A nanobody against a Streptomyces carrier domain

The target was a carrier domain-containing protein from Streptomyces, and the sequence used may represent a single domain of it.

Target sequence: MTDHHTAPPEPTAPGRVRAVVTEEWSGALGLPRSPQLRGDEDFFEIGGNSMQAIVMLDRIGARLAVEPSVEALYLDGTLDALVEHCEDVVREEHRAGHVTGGRDTGPR

Starting nanobody (VHH) sequence: QLQLVESGGGLVQAGGSMRLSCAASGSTKNDAIGWHRQAPGKQRELVAAIVADYSYYDDSVKGRFTISRDNTKNTVYLQMNSLKVEDTAVYYCARRRIGGGGKHYWGQGTQVTVSS

Backbone model:
Amino acid sequence: MTDHHTAPPEPTAPGRVRAVVTEEWSGALGLPRSPQLRGDEDFFEIGGNSMQAIVMLDRIGARLAVEPSVEALYLDGTLDALVEHCEDVVREEHRAGHVTGGRDTGPR
Amino acid sequence: QLQLVESGGGLVQAGGSMRLSCAASGSTKNDAIGWHRQAPGKQRELVAAIVADYSYYDDSVKGRFTISRDNTKNTVYLQMNSLKVEDTAVYYCARRRIGGGGKHYWGQGTQVTVSS
């Protein structure tokens, strides 16, 4: 009965990563609230600089609880590439958390 | 166009040290700058990069190579220590330009040869 409920669902990990990255990308570049973003536009080609890039990655990392790679942005600065990278890093953190410490051991 | 000129390459014995320089004709303060290398018959690979005050190193060079920037000279350096024969390559400096243009702007390269 999902179609009959108007309460917004919590974003899933895939949709949330793109939303977070896109928001921080636009914010770092000073773009309008409803930008016409193309996934193939490169951060540096459209006017981004190194300081803005580092601030953007730090904010993305804080919101997603991961540490996005500066290397990845340097090599391919497109929005789509950054989203894919962040999705990969989030996925890897979830695997690591399952192995090492995410137990909920509440006894009976 | 902003020009990048690599220098400092040459022949060095394994275990030795060498410092590469990447001189720019204008400010690199706001640029992302990388050192890449290409060994014979291999694809060009990123070795180290500096983005603002943040540095990246490939796993194969961590602890041996250091990238640094001198904004007063518009120059980025790659200090290479404990050199190995597998570090033999042409080393290229590259930058990500602010504003239009291509994704990377490349220098001409400098040869580093590490002999045993």
């Amino acid at each position: 009965m999902t179609d009959h409920h108007t309460a917004p669902p919590e974003p899933t990990a895939p949709g949330r990563v793109r939303a977070v990255v896109t928001e921080e990308w636009s914010g770092a570049l000073g773009l309008p609230r409803s930008p016409q973003l193309r996934g193939d536009e490169d951060f540096f080609e459209i006017g981004g600089n190194s300081m803005q890039a580092i601030v953007m990655l730090d904010r993305i990392g804080a919101r997603l609880a991961v540490e996005p790679s500066v290397e990845a942005l340097y090599l391919d600065g497109t929005l789509d590439a950054l989203v894919e990278h962040c999705e990969d890093v989030v996925r890897e953190e979830h695997r690591a958390g399952h192995v090492t410490g995410g137990r909920d051991t509440g006894p009976r | 166009q902003l020009q990048l000129v690599e220098s400092g390459g040459g022949l060095v014995q394994a275990g030795g040290s060498m410092r590469l320089s990447c001189a720019a004709s204008g400010s690199t303060k706001n640029d992302a700058i990388g050192w890449h290398r290409q060994a014979p018959g291999k694809q060009r690979e990123l070795v180290a990069a500096i983005v603002a005050d943040y540095s990246y190193y490939d796993d194969s060079v961590k602890g041996r190579f250091t990238i640094s920037r001198d904004n007063t000279k518009n120059t980025v350096y790659l200090q290479m220590n404990s050199l190995k024969v597998e570090d033999t390559a042409v080393y290229y400096c590259a930058r990500r330009r602010i504003g239009g243009g291509g994704k990377h702007y490349w220098g001409q390269g400098t040869q580093v040869t590490v002999s045993s």

The site on the target combined helical residues, among them Phe44, Ser50, Met51, Ile54, Val55, Asp58, Val70, Glu71, Tyr74 and Leu75, with loop residues such as Asp42, Gly47, Asn49 and Asp76. The 116-residue binder met this surface with its three complementarity-determining regions (CDRs) and part of its framework. Numbering here is sequential along each chain and follows no antibody scheme.

All structures and effects on binding were computed, so they are plausible estimates rather than measurements. Each design carried one or two swaps and was compared with the template, the best design up to that point.

1. Ala32His, in CDR1, was predicted to impair binding severely. The alanine had rested against target Phe44 and Tyr74 while its backbone hydrogen-bonded to target Ser50. With histidine, the binder could not be placed reliably. A space that suited a methyl group probably could not take an imidazole ring.

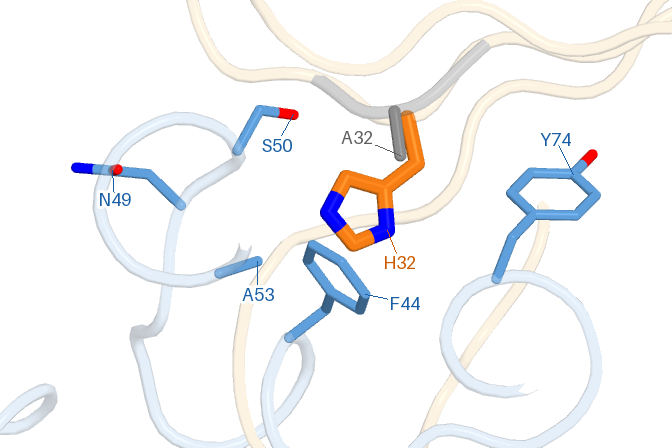
Ala32His laid onto the template's pose near target Phe44, Ser50 and Tyr74, with the old side chain gray, the new one orange and target residues blue. Dashes in these pictures mark polar contacts in a single prediction; the text counts only contacts that most of the models share.

2. Gly34Leu, also in CDR1, ranked far worse than the template. The glycine had only grazed target Tyr74, and the leucine variant had no dependable binding position. Glycine has no side chain, so its contribution may have been to leave room for the target's ring.

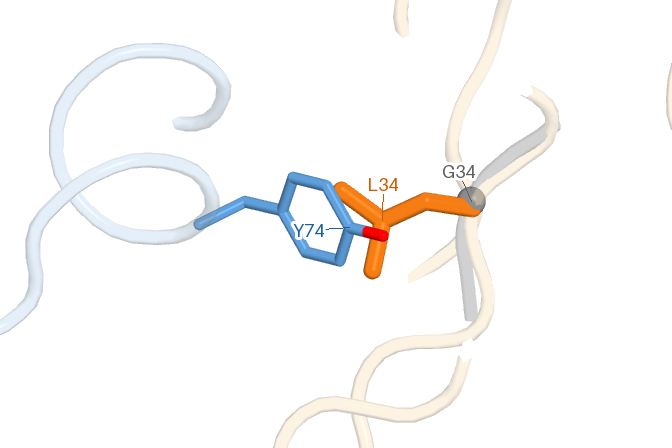
Gly34Leu laid onto the template's pose beside target Tyr74.

3. With His104Tyr in CDR3, the nanobody was much less likely to bind, by the model. The histidine had lain against target Tyr74 and Leu75 and hydrogen-bonded to the Tyr74 backbone. The variant's placement was uncertain, but tyrosine's longer reach and terminal hydroxyl may have fitted this spot poorly.

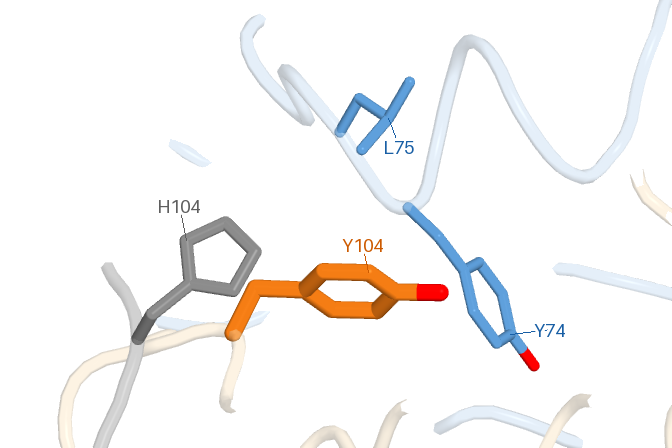
His104Tyr with target Tyr74 and Leu75.

4. The modelled interface deteriorated sharply with Val51Thr in CDR2. Valine had sat among target Ser50, Ile54 and Val70, whereas threonine gave no convincing complex. The two side chains have nearly the same shape, which suggests that the cost lay in bringing a hydroxyl into a largely nonpolar contact.

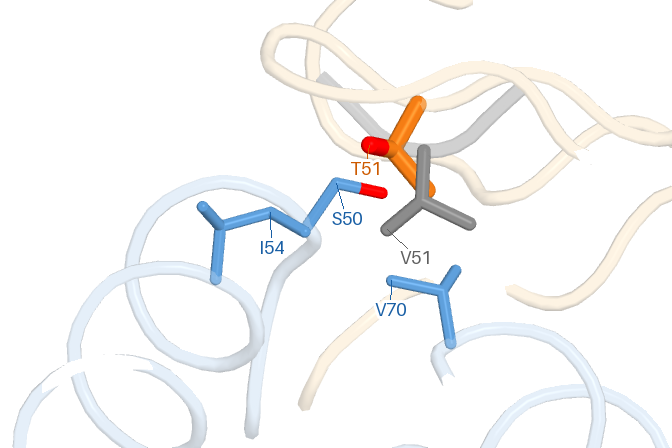
Val51Thr laid onto the template's pose among target Ser50, Ile54 and Val70.

5. Tyr56Leu, further along CDR2, ranked far worse. The tyrosine had leaned on target Glu71, and the variant could not be positioned with confidence. A flat ring may cover the glutamate's methylene groups better than a shorter, branched side chain can.

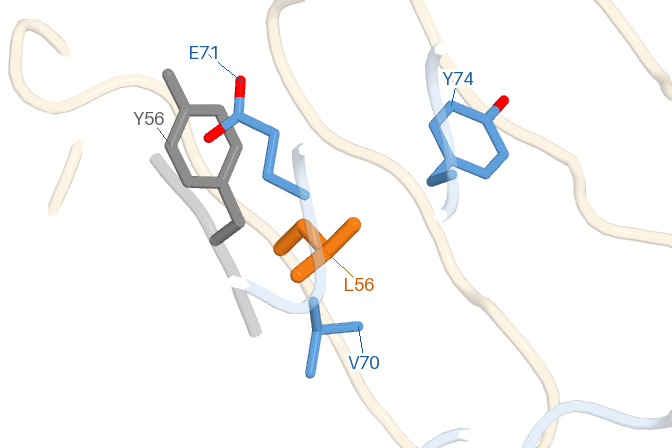
Tyr56Leu with target Val70, Glu71 and Tyr74.

6. His104Phe, in CDR3, was predicted to improve binding and gave the new template. Phenylalanine lost the hydrogen bond to the target backbone but stayed against target Tyr74 and Leu75. Nearby, binder Gly99 gained a backbone hydrogen bond with target Glu45 and binder Lys103 a salt bridge with target Asp76, while binder Ile98 lost contact with target Asn49. A nonpolar ring apparently suited this patch, and the contrast with design 3 pointed to tyrosine's hydroxyl as the liability.

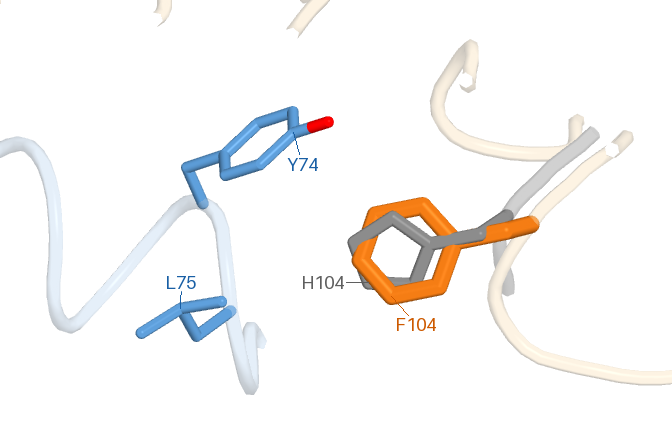
His104Phe with target Tyr74 and Leu75.

7. Arg96Met, in CDR3, made binding much less likely, by the model. Arginine had formed a salt bridge with target Asp42, pressed against target Phe44 and Tyr74, and hydrogen-bonded to the target backbone at Leu73 and Tyr74. No reliable complex emerged with methionine, which is also long and flexible but offers neither a charge nor side-chain hydrogen-bond donors.

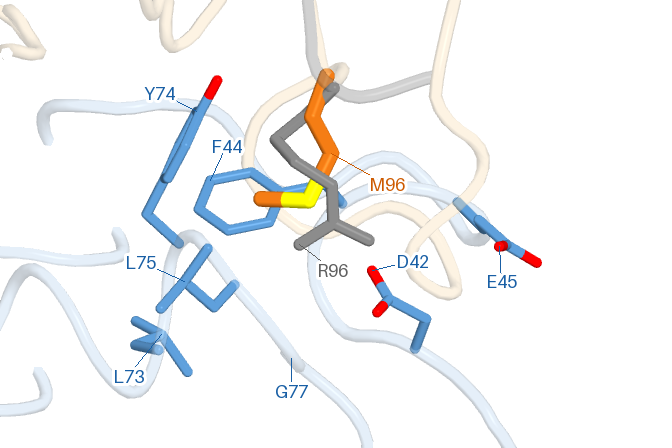
Arg96Met laid onto the template's pose near target Asp42, Phe44, Leu73 and Tyr74.

8. Gly34Ala, in CDR1, ranked far worse. In this template the glycine's backbone hydrogen-bonded to target Tyr74, and with alanine the binder's position became uncertain. Taken with design 2, this suggested that even a methyl group crowded the tyrosine or disturbed the binder's backbone.

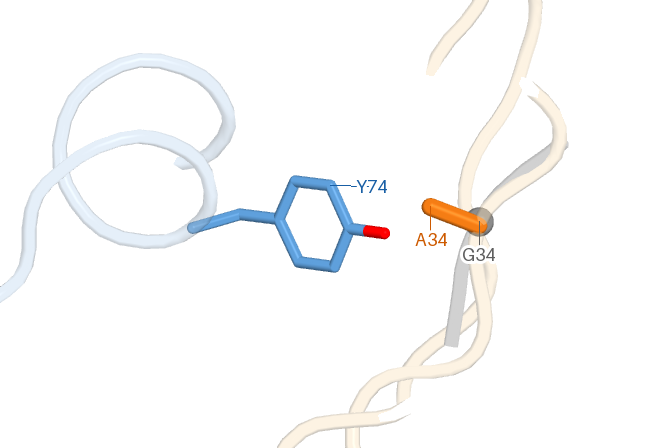
Gly34Ala laid onto the template's pose beside target Tyr74.

9. Arg96Gln, in CDR3, was predicted to impair binding greatly. Arginine's network with target Asp42, Phe44, Leu73 and Tyr74 gave way to a poorly defined complex. Glutamine can donate hydrogen bonds but is shorter and neutral, so polarity alone seemed insufficient here.

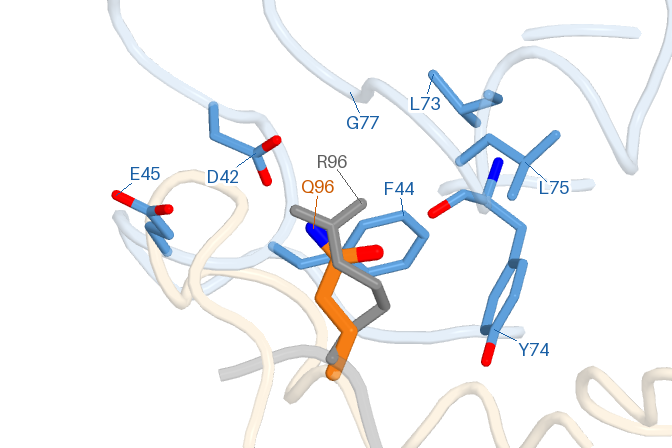
Arg96Gln laid onto the template's pose near target Asp42, Phe44, Leu73 and Tyr74.

10. Ile33Tyr in CDR1 and Gly100Ala in CDR3 together ranked worse. Binder residue 33 only brushed target Tyr74 before and after, and residue 100 lost its faint contact with target Glu45. The backbone hydrogen bond from binder Gly99 to target Glu45 disappeared, as did the salt bridge from binder Lys103 to target Asp76. Alanine may have reshaped the glycine-rich loop, but the effects of the two swaps could not be separated.

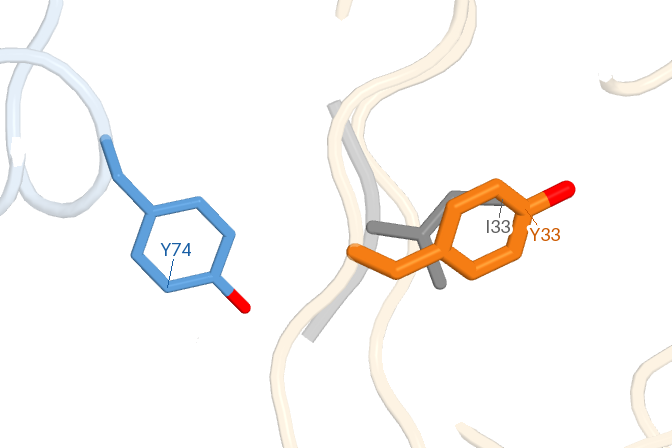
Ile33Tyr with target Tyr74.

11. With Tyr54Arg and Tyr56Phe, both in CDR2, the modelled interface improved, and the pair entered the template. Arginine kept the old contacts with target Ile54 and Val70 and added a salt bridge to target Asp58, a natural fit for its hydrocarbon stem and charged tip. Phenylalanine kept a ring against target Glu71, and binder Ile98 regained contact with target Asn49. This comparison alone could not divide the credit between the swaps.

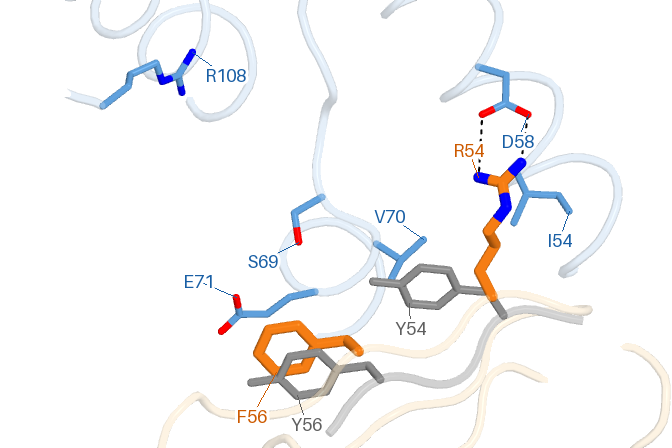
Tyr54Arg and Tyr56Phe with target Ile54, Asp58, Val70 and Glu71.

12. The CDR3 pair Lys103His and Phe104Trp left the nanobody far less likely to bind, by the model. Histidine lost lysine's salt bridge to target Asp76 and found no lasting replacement. Tryptophan touched target Tyr74 and Leu75, where this template's phenylalanine touched only Tyr74. In the binder's framework, Leu46 gained contact with target Glu71, but His36 no longer rested against target Tyr74. The larger ring may have upset the fit around that tyrosine, although neither swap was tested alone.

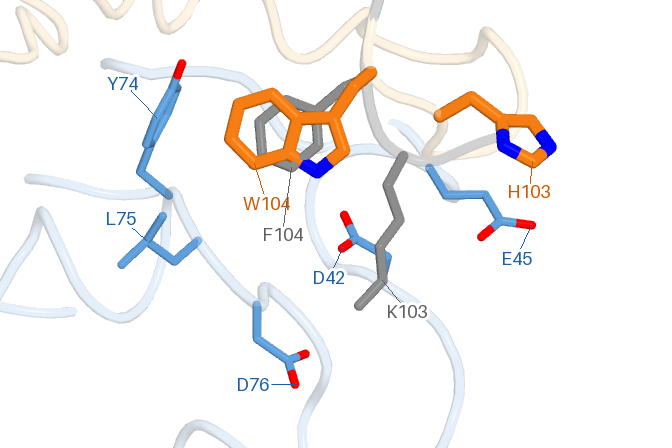
Lys103His and Phe104Trp with target Tyr74, Leu75 and Asp76.

13. Gly99Phe, in CDR3, left predicted binding about the same. The residue kept its backbone hydrogen bond with target Phe44, lost the one with Glu45, and gained contact with target Ile46 and Gly47. The salt bridge between binder Lys103 and target Asp76 also went. Gains and losses may have cancelled, and the template kept glycine.

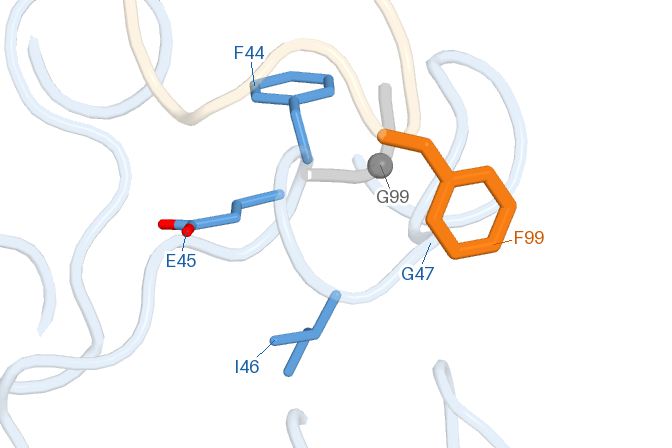
Gly99Phe with target Phe44, Glu45, Ile46 and Gly47.

14. Arg54Leu, in CDR2, ranked about level with the template and was not kept. Leucine gave up the salt bridge to target Asp58, held on to target Ile54 and Val70, and reached target Ser50. The binder shifted, so that its Val51 also met target Phe44 and Leu73, while its Asn30 lost contact with target Asn49 and hydrogen bonds to Ser50. The salt bridge thus appeared replaceable, perhaps by the added nonpolar contact.

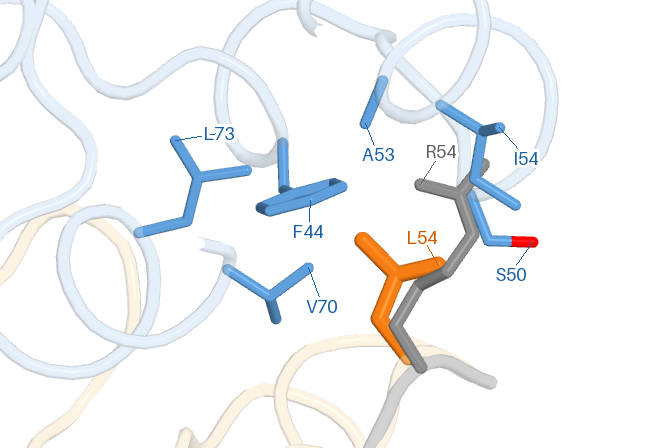
Arg54Leu, with the template laid onto the new pose, near target Ser50, Ile54 and Val70.

15. Asp53Trp, in CDR2, made the nanobody more likely to bind, by the model, and was carried forward. Aspartate had scarcely reached target Ile54, whereas tryptophan spread across target Met51, Ile54 and Val55. Covering this hydrophobic helical surface with a broad ring probably outweighed the lost contact between binder Asn30 and target Asn49.

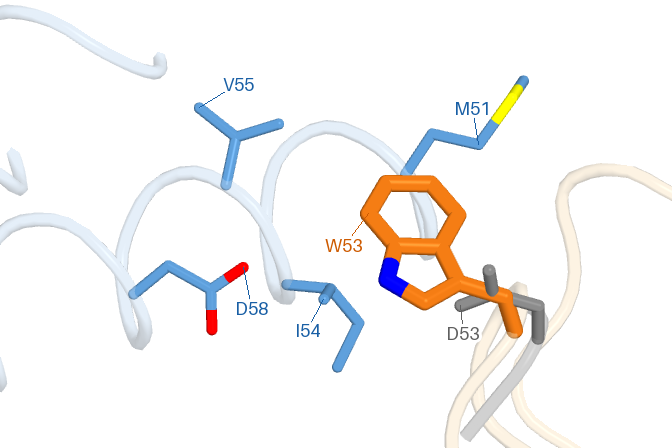
Asp53Trp with target Met51, Ile54, Val55 and Asp58.

16. When Arg96Val and Ile98Tyr were combined in CDR3, the modelled interface deteriorated severely. Arginine had linked target Asp42 to the region around Tyr74, and isoleucine had lain over target Gly47 and Asn49. The variant had no trustworthy placement. In light of designs 7 and 9, losing arginine could have been enough, so the effect of the new tyrosine remained unknown.

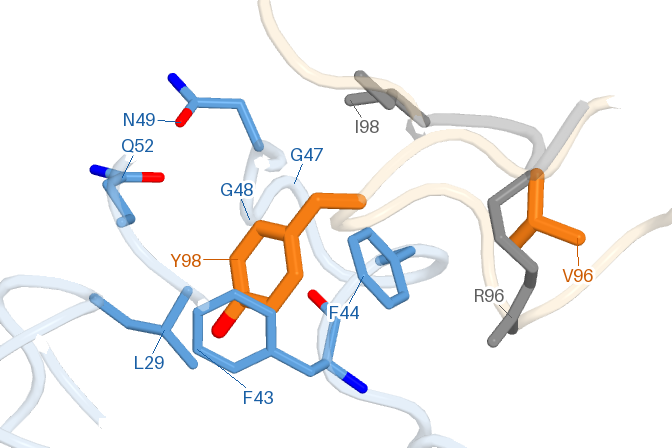
Arg96Val and Ile98Tyr laid onto the template's pose near target Phe44, Gly47 and Asn49.

17. Gly34Ala, repeated in CDR1 of the current template, again ranked far worse. The glycine's backbone had still been hydrogen-bonded to target Tyr74, and the alanine variant could not be placed reliably. The intervening CDR2 swaps had apparently done nothing to relax this position.

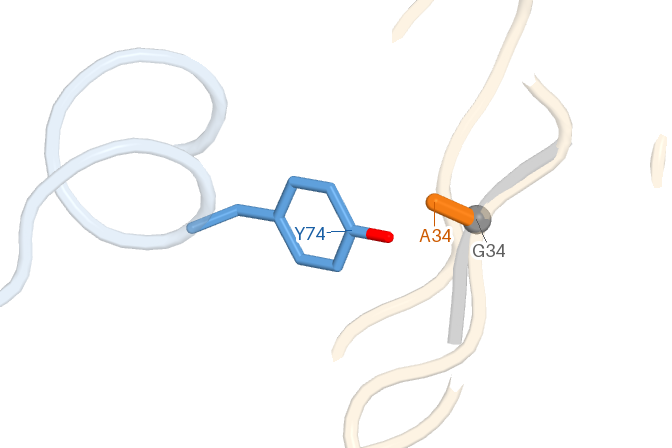
Gly34Ala laid onto the current template's pose beside target Tyr74.

18. The CDR2 reversion Phe56Tyr made little difference to predicted binding, and phenylalanine stayed. Tyrosine kept the contact with target Glu71 and added a hydrogen bond to it. Binder Asn30 regained target Asn49, and the backbone of binder Ala94 hydrogen-bonded to target Tyr74. The new bonds may have done little more than replace bonds to water. The tie suggested that Tyr54Arg had supplied most of the gain in design 11, though the template had since changed.

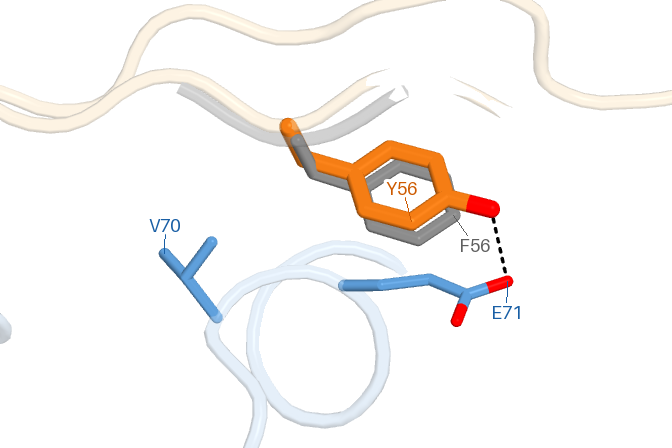
Phe56Tyr with target Val70 and Glu71.

19. With Ile98Ser in CDR3, the nanobody was about as likely to bind, by the model, and the template stood. Isoleucine had covered target Gly47 and Asn49, while serine kept the Asn49 contact and hydrogen-bonded to the target backbone at Gly47 and Gly48. Binder Phe104 regained target Leu75, but binder Arg96 lost its hydrogen bond to target Leu73. This target loop seemed to accept either a nonpolar cover or a small polar partner.

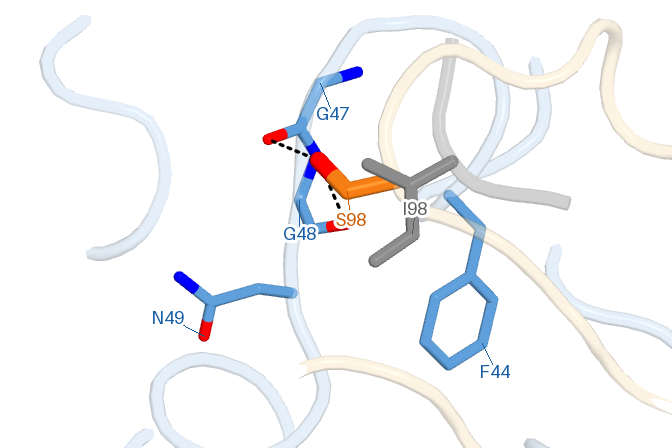
Ile98Ser with target Gly47, Gly48 and Asn49.

The best of the series was design 15, which carried Asp53Trp, Tyr54Arg, Tyr56Phe and His104Phe. It ranked far better than the starting nanobody, and its interface was predicted with confidence.

Final sequence: QLQLVESGGGLVQAGGSMRLSCAASGSTKNDAIGWHRQAPGKQRELVAAIVAWRSFYDDSVKGRFTISRDNTKNTVYLQMNSLKVEDTAVYYCARRRIGGGGKFYWGQGTQVTVSS

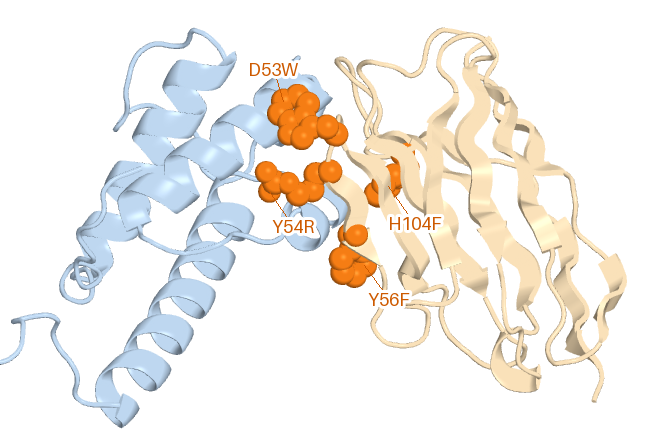
The whole final complex, with the target pale blue, the binder pale orange and the side chains changed by Asp53Trp, Tyr54Arg, Tyr56Phe and His104Phe as orange spheres.

The predictions favored a close fit around target Tyr74, formed by binder Ala32, Gly34, Ala49, Arg96 and Phe104 together with framework His36 and Leu46. Among the residues tried, the binder did best with a small side chain at 32, glycine at 34 and phenylalanine at 104. Position 96 called for arginine, probably because it reached both target Asp42 and the backbone around Tyr74. Backbone hydrogen bonds from binder residues 30 and 31 to target Ser50, and from 99 and 100 to target Phe44 and Glu45, supplemented this core.

Against target Met51, Ile54, Val55 and Val70, the predictions favored hydrophobic cover from binder Val51 and Trp53. Binder position 54 accepted arginine or leucine, 56 accepted phenylalanine or tyrosine, and 98 and 99 each tolerated a very different residue. The changes to avoid in the binder, by these predictions, were added bulk at 32 or 34, a hydroxyl at 51 or 104, loss of the ring at 56, and removal of Arg96.